Scientist: The target is an acyl carrier protein from Clostridia. What is its site like?

Colleague: It is largely helical and acidic, with exposed hydrophobic side chains among the carboxylates.

Scientist: The target sequence is MNMITKDVQKIVADLLAVDIEEVTLSARLIEDLNADSLDAVELAMSLEEHFEITVEDDEIERMNSVSDIVETIKRHRPDLEA

The starting antibody Fv, numbered sequentially along each chain, is VH: EVQLLESGGGLVQPGGSLRLSCAASGFTVERSAGMWVRQAPGKGLEWVSGILGYGGNKVYADSVKGRFTISRDNSKNTLYLQMNSLRAEDTAVYYCAYYLFDPKTVTRNAIWGQGTMVTVSS VL: DIQMTQSPSTLSASVGDRVTITCRASQSIGNNLAWYQQKPGKAPKLLIYKASILASGVPSRFSGSGSGTEFTLTISSLQPDDFATYYCQQYNDPHTFGQGTKVEIK

Predicted complex (target, then binder):
């Protein structure tokens, strides 16, 4: 598991108040993890803070699963991959 | 300092209109979830409307749908509530509120204004 | 709209008491529940969100639990500052508040 995936899983678990074990790559933010209408912006802010990036509006709309988030971070920070 | 200041309340006859304003200072409203909550004298809190979620979706309580319109002017850092076809049951103190999020501590807070009174009476 | 029903409507308690307030949702809301405190003439103050997370600056004697349709706010040892009215709020759209619970001095 790379650093991006591990960090994303922790951020999602903390924000949504769910057990880290529930935050699988395939987990859907709304359907599986009970994300509400406020969580999308707060998630974007947490990712921006942690990874030192700016997440665009259309990217937030496409972040439907944990794996979608990981792929978005990889696009912004390819330097963090091995 | 983070502050919200409501204005635009007053006395109005049934069927009339009012526009409430909520000027924010100390934070930028553009990406924040904002809402209006009212409280009739001696009664509990009633959620009225919000600009919520990503993309600024406007949501209304059933009791005000079709009569009230929420909006936000990012350049003035201000939230609005246009209230039309007012009824006696709309009489209340109207609060604006925003959710604020600190990504460093991963904590949500809410900031509330002091409220503006709307009285709908003949 | 999702209805939120609080109990009790009024509660008499003494300083030092353990206070429990409950809130029931008319359908499952997951953990998307907040608790607010309001004192007379003041705006509400957020205490808890996501059913169990304390908002910034809220004393640790406040705690929340529950998920789905049943939720509890607990004050482990009531302090003089805690005499107030408490509201639960669900925040799946549209948001709704419970009718409130007034905590009064015994």
């Amino acid at each position: 598991m790379n650093m991006i995936t591990k960090d994303v899983q922790k951020i999602v678990a903390d924000l949504l108040a769910v057990d880290i074990e529930e935050v699988t790559l395939s987990a859907r933010l709304i359907e599986d993890l009970n994300a509400d209408s406020l969580d999308a912006v707060e998630l974007a802010m947490s990712l921006e803070e942690h990874f030192e990036i700016t997440v665009e509006d259309d990217e937030i709309e496409r972040m439907n699963s944990v794996s979608d988030i990981v792929e978005t971070i990889k696009r912004h920070r390819p330097d963090l991959e091995a | 300092e983070v502050q919200l200041l409501e204005s635009g309340g007053g006395l109005v006859q049934p069927g009339g209109s009012l526009r409430l304003s909520c000027a924010a200072s100390g934070f930028t409203v553009e990406r924040s979830a904002g809402m209006w909550v009212r409280q009739a004298p001696g009664k509990g809190l009633e959620w009225v409307s919000g600009i919520l979620g990503y993309g600024g979706n406007k949501v209304y309580a059933d009791s005000v749908k079709g009569r009230f319109t929420i909006s936000r002017d990012n350049s003035k850092n201000t939230l609005y509530l246009q209230m039309n076809s007012l009824r006696a049951e709309d009489t209340a103190v109207y609060y604006c509120a925003y959710y604020l999020f600190d990504p460093k501590t991963v904590t949500r807070n809410a900031i509330w204004g002091q409220g503006t009174m709307v009285t709908v009476s003949s | 709209d999702i209805q939120m029903t609080q109990s009790p409507s009024t509660l008499s308690a003494s300083v030092g008491d353990r206070v429990t307030i409950t809130c029931r949702a008319s359908q499952s809301i997951g953990n998307n529940l907040a608790w607010y405190q309001q004192k007379p003439g003041k705006a509400p103050k957020l205490l808890i969100y996501k059913a169990s997370i304390l908002a910034s600056g809220v004393p640790s004697r406040f705690s929340g639990s529950g998920s789905g349709t049943e939720f509890t706010l607990t004050i482990s040892s009531l302090q003089p500052d805690d005499f107030a009215t408490y509201y639960c709020q669900q925040y799946n759209d549209p948001h709704t508040f419970g009718q409130g619970t007034k905590v009064e001095i015994k």

What holds them together?

Colleague: VH loops cover the target's Leu15, Leu38 and Met45, while basic residues from both chains pair with its acids. Every structure and binding outcome here is a prediction, with no measurement behind it.

Scientist: With that as the template, what does VH Y99K+P103Y with VL I53S+Y91F do?

Colleague: It is predicted to be very harmful. No reliable pose emerges, so the cause is unclear. In the template, VH Tyr99 rests on target Leu38 and VH Pro103 on Met45 and Glu49, while VL Ile53 meets Ala17 and VL Tyr91 meets Asp36.

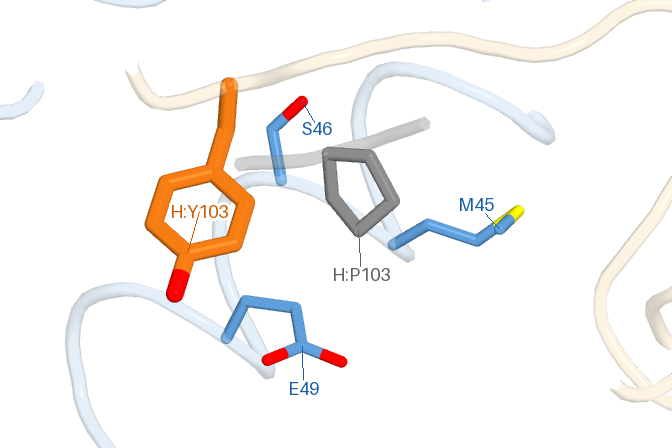
VH P103Y near target Met45, Ser46 and Glu49, with the old side chain gray, the new orange and the target blue. Only one of the repeated predictions is pictured each time, with dashes for its possible hydrogen bonds; the text counts only contacts that most of the models share.

Scientist: How about VH A33L+V106L with VL N31W+N32H?

Colleague: This candidate is predicted to be deleterious. VH Leu33 gains packing on target Leu38, but replacing the VL asparagines removes hydrogen bonds to the backbone of target Leu16 and Asn34. VL Lys50 also loses its salt bridge to Asp36. Bulkier rings seem poor substitutes for those small amides.

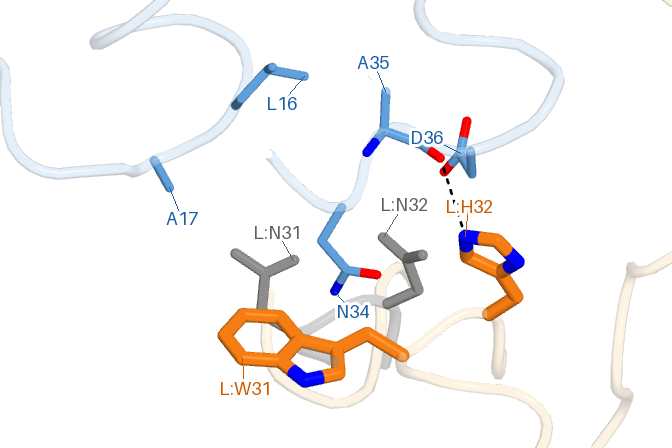
VL N31W+N32H near target Leu16, Asn34 and Asp36.

Scientist: And VH R31E+P103S with VL N31F?

Colleague: A strongly harmful effect is predicted. VH Arg31's salt bridge to target Glu48 disappears, and the new glutamate probably suits this acidic surface badly. VH Ser103 gives up Met45, and VL Phe31 loses the backbone bond to Leu16.

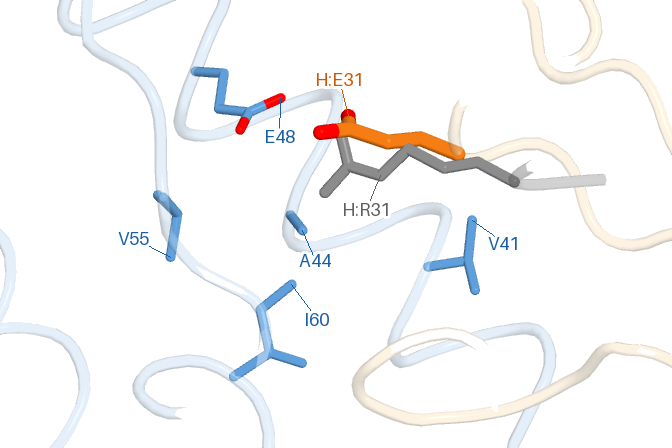
VH R31E near target Val41 and Glu48.

Scientist: What of VH R31Q+F101V+R108Q with VL D93T?

Colleague: That is predicted to be severely deleterious, with no dependable pose. It removes the VH arginines that pair with target Glu48, Asp39 and Glu42, and the ring covering Leu15 and Met45. Any of those losses could matter.

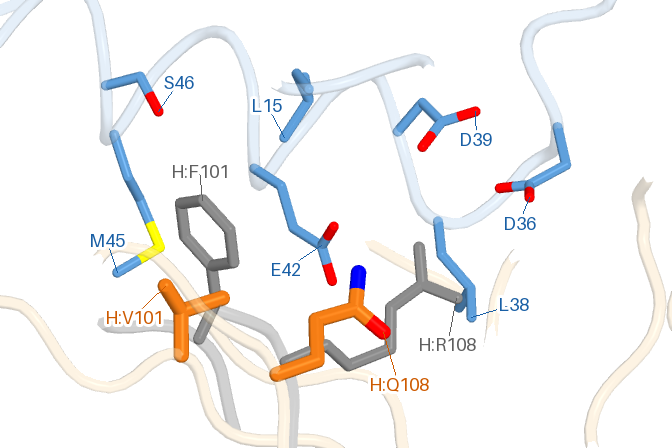
VH R108Q+F101V, laid onto the template's pose, near target Leu15, Asp39, Glu42 and Met45.

Scientist: What happens with VH A33G+L52F+Y54P+V106I?

Colleague: It is predicted to be beneficial and becomes the template. Where VH Leu52 only grazed target Ser37, phenylalanine packs against Ser37 and Leu38, plausibly filling spare room. VH Pro54 sits on Asp57, and VH Ile106 keeps Asp14 and Leu15. VL Asn31 adds a backbone bond to Ala17, though VH Glu30 now lies near the like-charged Asp57. No single mutation can claim the gain.

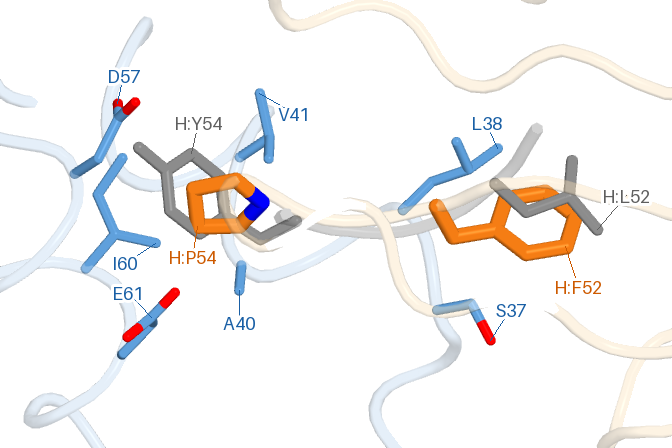
VH Y54P+L52F near target Ser37, Leu38 and Asp57.

Scientist: What about VL D93L alone?

Colleague: The mutation is predicted to be neutral and is not kept. Packing on target Ser37 replaces a hydrogen bond to it, so that bond appears dispensable.

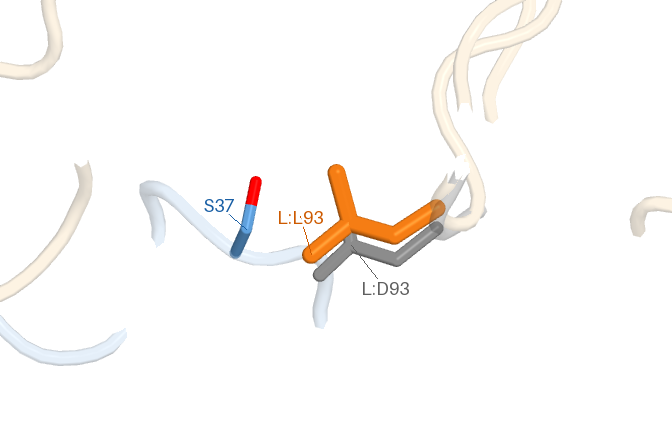
VL D93L beside target Ser37.

Scientist: And VH N109S?

Colleague: It is predicted to be harmless, but the template stays. Neither side chain makes lasting contact with the target.

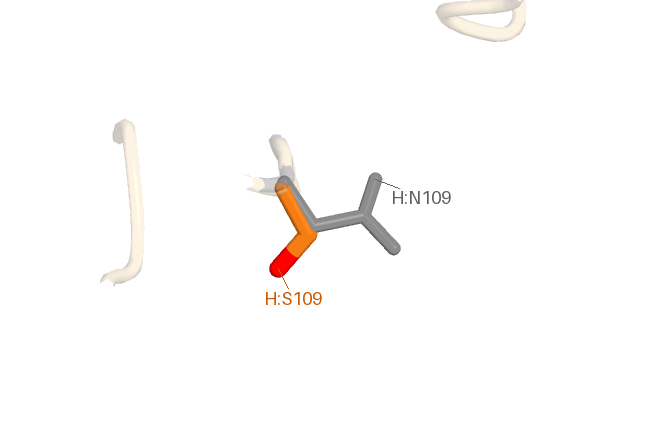
VH N109S, with no target residue close enough to draw.

Scientist: How does VH G53N+Y99P with VL G30A fare?

Colleague: The prediction is neutral, leaving the template unchanged. VH Pro99 still contacts target Leu38, so a tyrosine seems unnecessary there. VL Ala30 gains packing on Asn34, while VH Arg31 loses the template's contacts with Val41 and Asp57. These shifts may cancel.

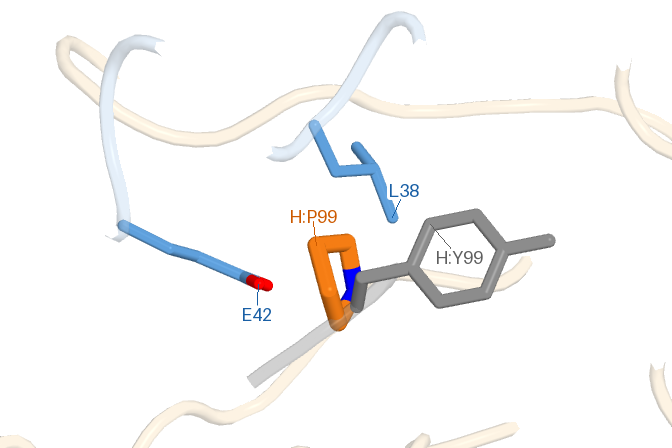
VH Y99P near target Leu38 and Glu42.

Scientist: What comes of VH R31K+Y99A+F101V with VL Y91I?

Colleague: Together they are predicted to be harmful. VH Lys31 keeps the charge but loses arginine's salt bridges to target Glu48 and Asp57 and its backbone bond to Val55, perhaps lacking the broad guanidinium group needed to span them. VH Val101 no longer reaches Leu15. The other replacements keep their partners.

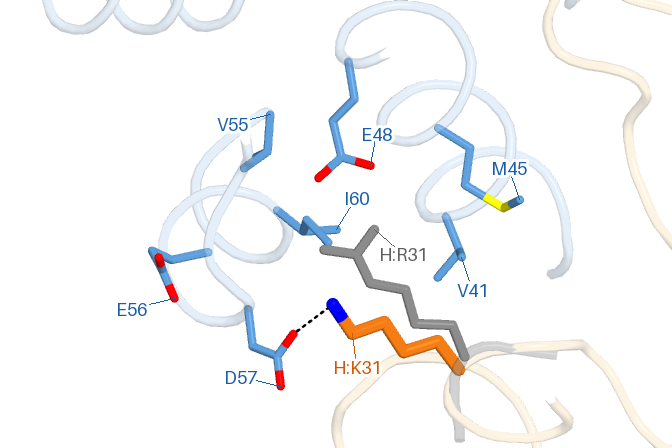
VH R31K near target Glu48, Val55 and Asp57.

Scientist: And VH P103L+R108K with VL N32D+D93L?

Colleague: This set is predicted to be highly deleterious. VL Asp32 loses the backbone bond to target Asn34 and puts negative charge beside Asp36 and Asp39, a likely repulsion. VH Lys108 retains salt bridges to Asp39 and Glu42 but drops Asp36 and Leu38. VH Leu103 packs on the same residues as proline.

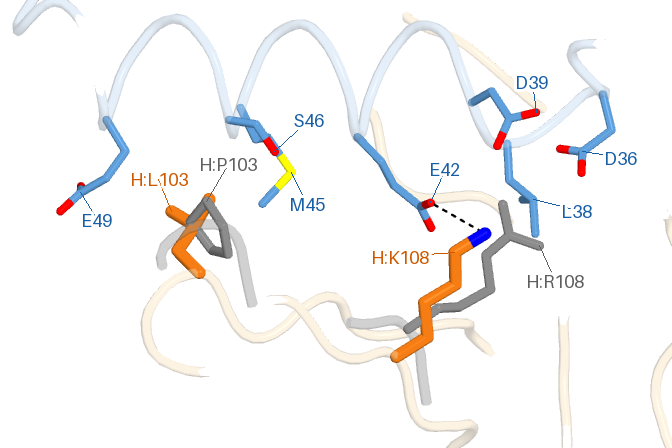
VH R108K+P103L near target Asp39, Glu42, Met45 and Glu49.

Scientist: What does VL Y91N do?

Colleague: It is predicted to be helpful, giving a new template. Both side chains lie against target Asp36, but now VL Asn32 packs there too, and VH Glu30 no longer crowds Asp57. A small amide may fit beside the aspartate more comfortably than a ring.

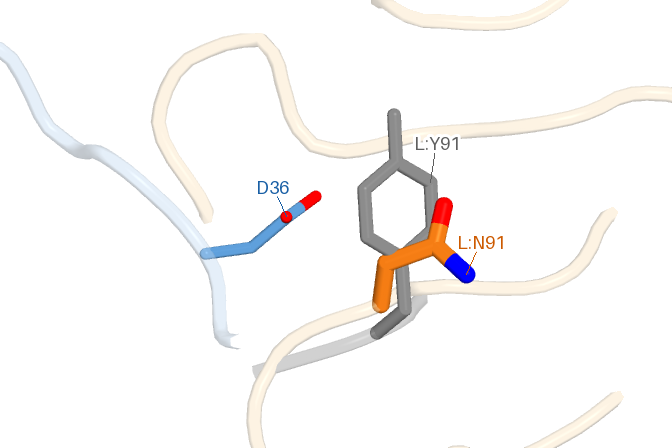
VL Y91N beside target Asp36.

Scientist: How about VH G34S+A110V with VL A55S?

Colleague: A beneficial effect is predicted, and these mutations join the template. None touches the target consistently, before or after, so contacts don't explain it. They might support the neighboring loops.

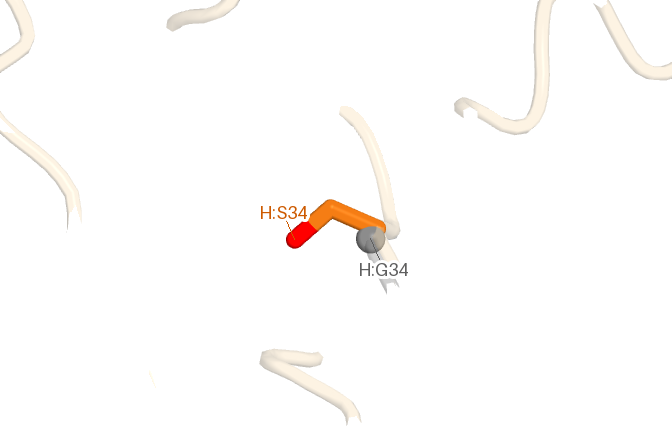
VH G34S, with no target residue within drawing range.

Scientist: And VH G53L+F101L with VL N32Q?

Colleague: That candidate is predicted to be very harmful. VH Leu101 keeps target Glu42 but lets go of Leu15 and Met45, suggesting that this patch needs the ring's breadth. VH Pro54, next to the enlarged residue 53, loses Ile60 and Glu61. VL Gln32 preserves the backbone bond to Asn34.

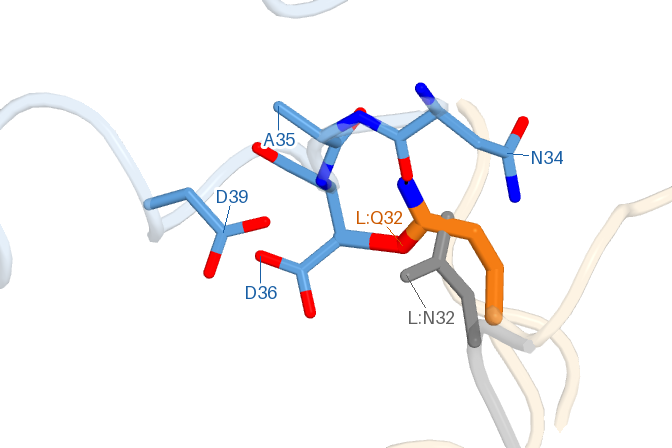
VL N32Q near target Asn34, Asp36 and Asp39.

Scientist: What about VH P54Y+Y99W with VL N32Q?

Colleague: The combination is predicted to be deleterious. The restored VH Tyr54 trades target Glu61 for Val41, and VH Trp99 stays on Leu38. VL Gln32 again bonds to Asn34, but VL Asn31 loses Ala17 and VL Lys50 loses Leu16. Those losses may contribute, though no mutation is isolated.

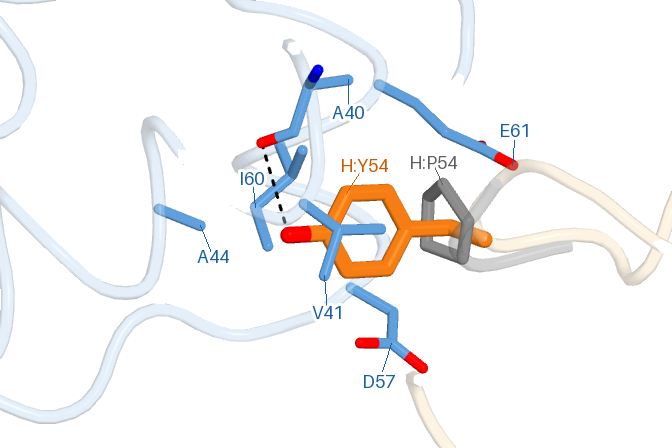
VH P54Y near target Val41, Asp57, Ile60 and Glu61.

Scientist: And VH K104H?

Colleague: It is predicted to be neutral, so lysine stays. Histidine gives up the salt bridge to target Glu49, while VL His95 gains a hydrogen bond to Ser37. The bridge seems expendable, or is compensated.

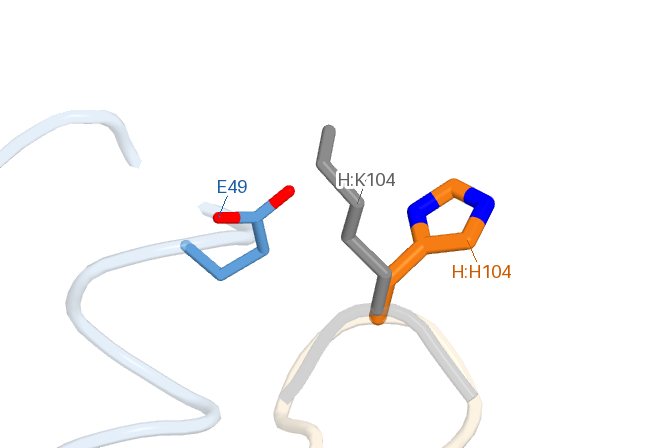
VH K104H beside target Glu49.

Scientist: Which design comes out best?

Colleague: The template carrying VH A33G+G34S+L52F+Y54P+V106I+A110V and VL A55S+Y91N. It is predicted to be far better than the start, with a confidently modelled interface.

Its sequence is VH: EVQLLESGGGLVQPGGSLRLSCAASGFTVERSGSMWVRQAPGKGLEWVSGIFGPGGNKVYADSVKGRFTISRDNSKNTLYLQMNSLRAEDTAVYYCAYYLFDPKTITRNVIWGQGTMVTVSS VL: DIQMTQSPSTLSASVGDRVTITCRASQSIGNNLAWYQQKPGKAPKLLIYKASILSSGVPSRFSGSGSGTEFTLTISSLQPDDFATYYCQQNNDPHTFGQGTKVEIK

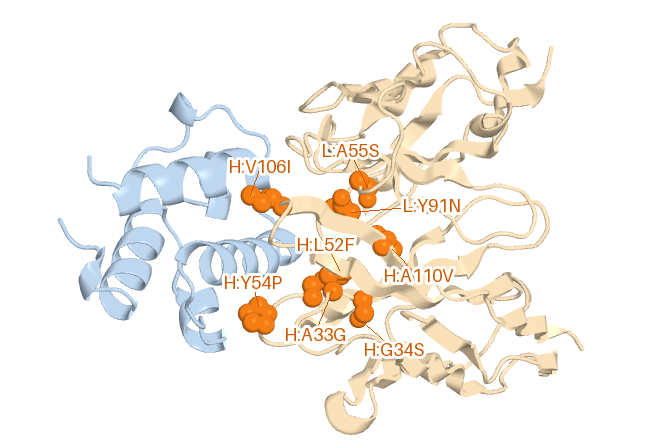
The final complex, with the target pale blue, the binder pale orange and side chains that differ from the start as orange spheres.

Scientist: So what does this target want?

Colleague: The predictions favor hydrophobic cover flanked by positive charge. VH Phe101 spans target Leu15 and Met45, helped by VH Pro103 and Ile106, while VH Phe52 and Tyr99 cover Leu38 and VH Pro54 rests by Ile60. VH Arg31 pairs with Glu48 and Asp57, VH Arg108 with Asp39 and Glu42, and VL Lys50 with Asp39. Small amides suit VL 31 and 32, which bond to target backbone, and VL 91, beside Asp36.

VL 93 and VH 104 and 109 look tolerant. The predictions argue against adding acids near the target's carboxylates, shrinking VH Phe101, replacing those arginines even with lysine, or putting rings at VL 31 and 32, although each of those warnings comes from mutations made in combination.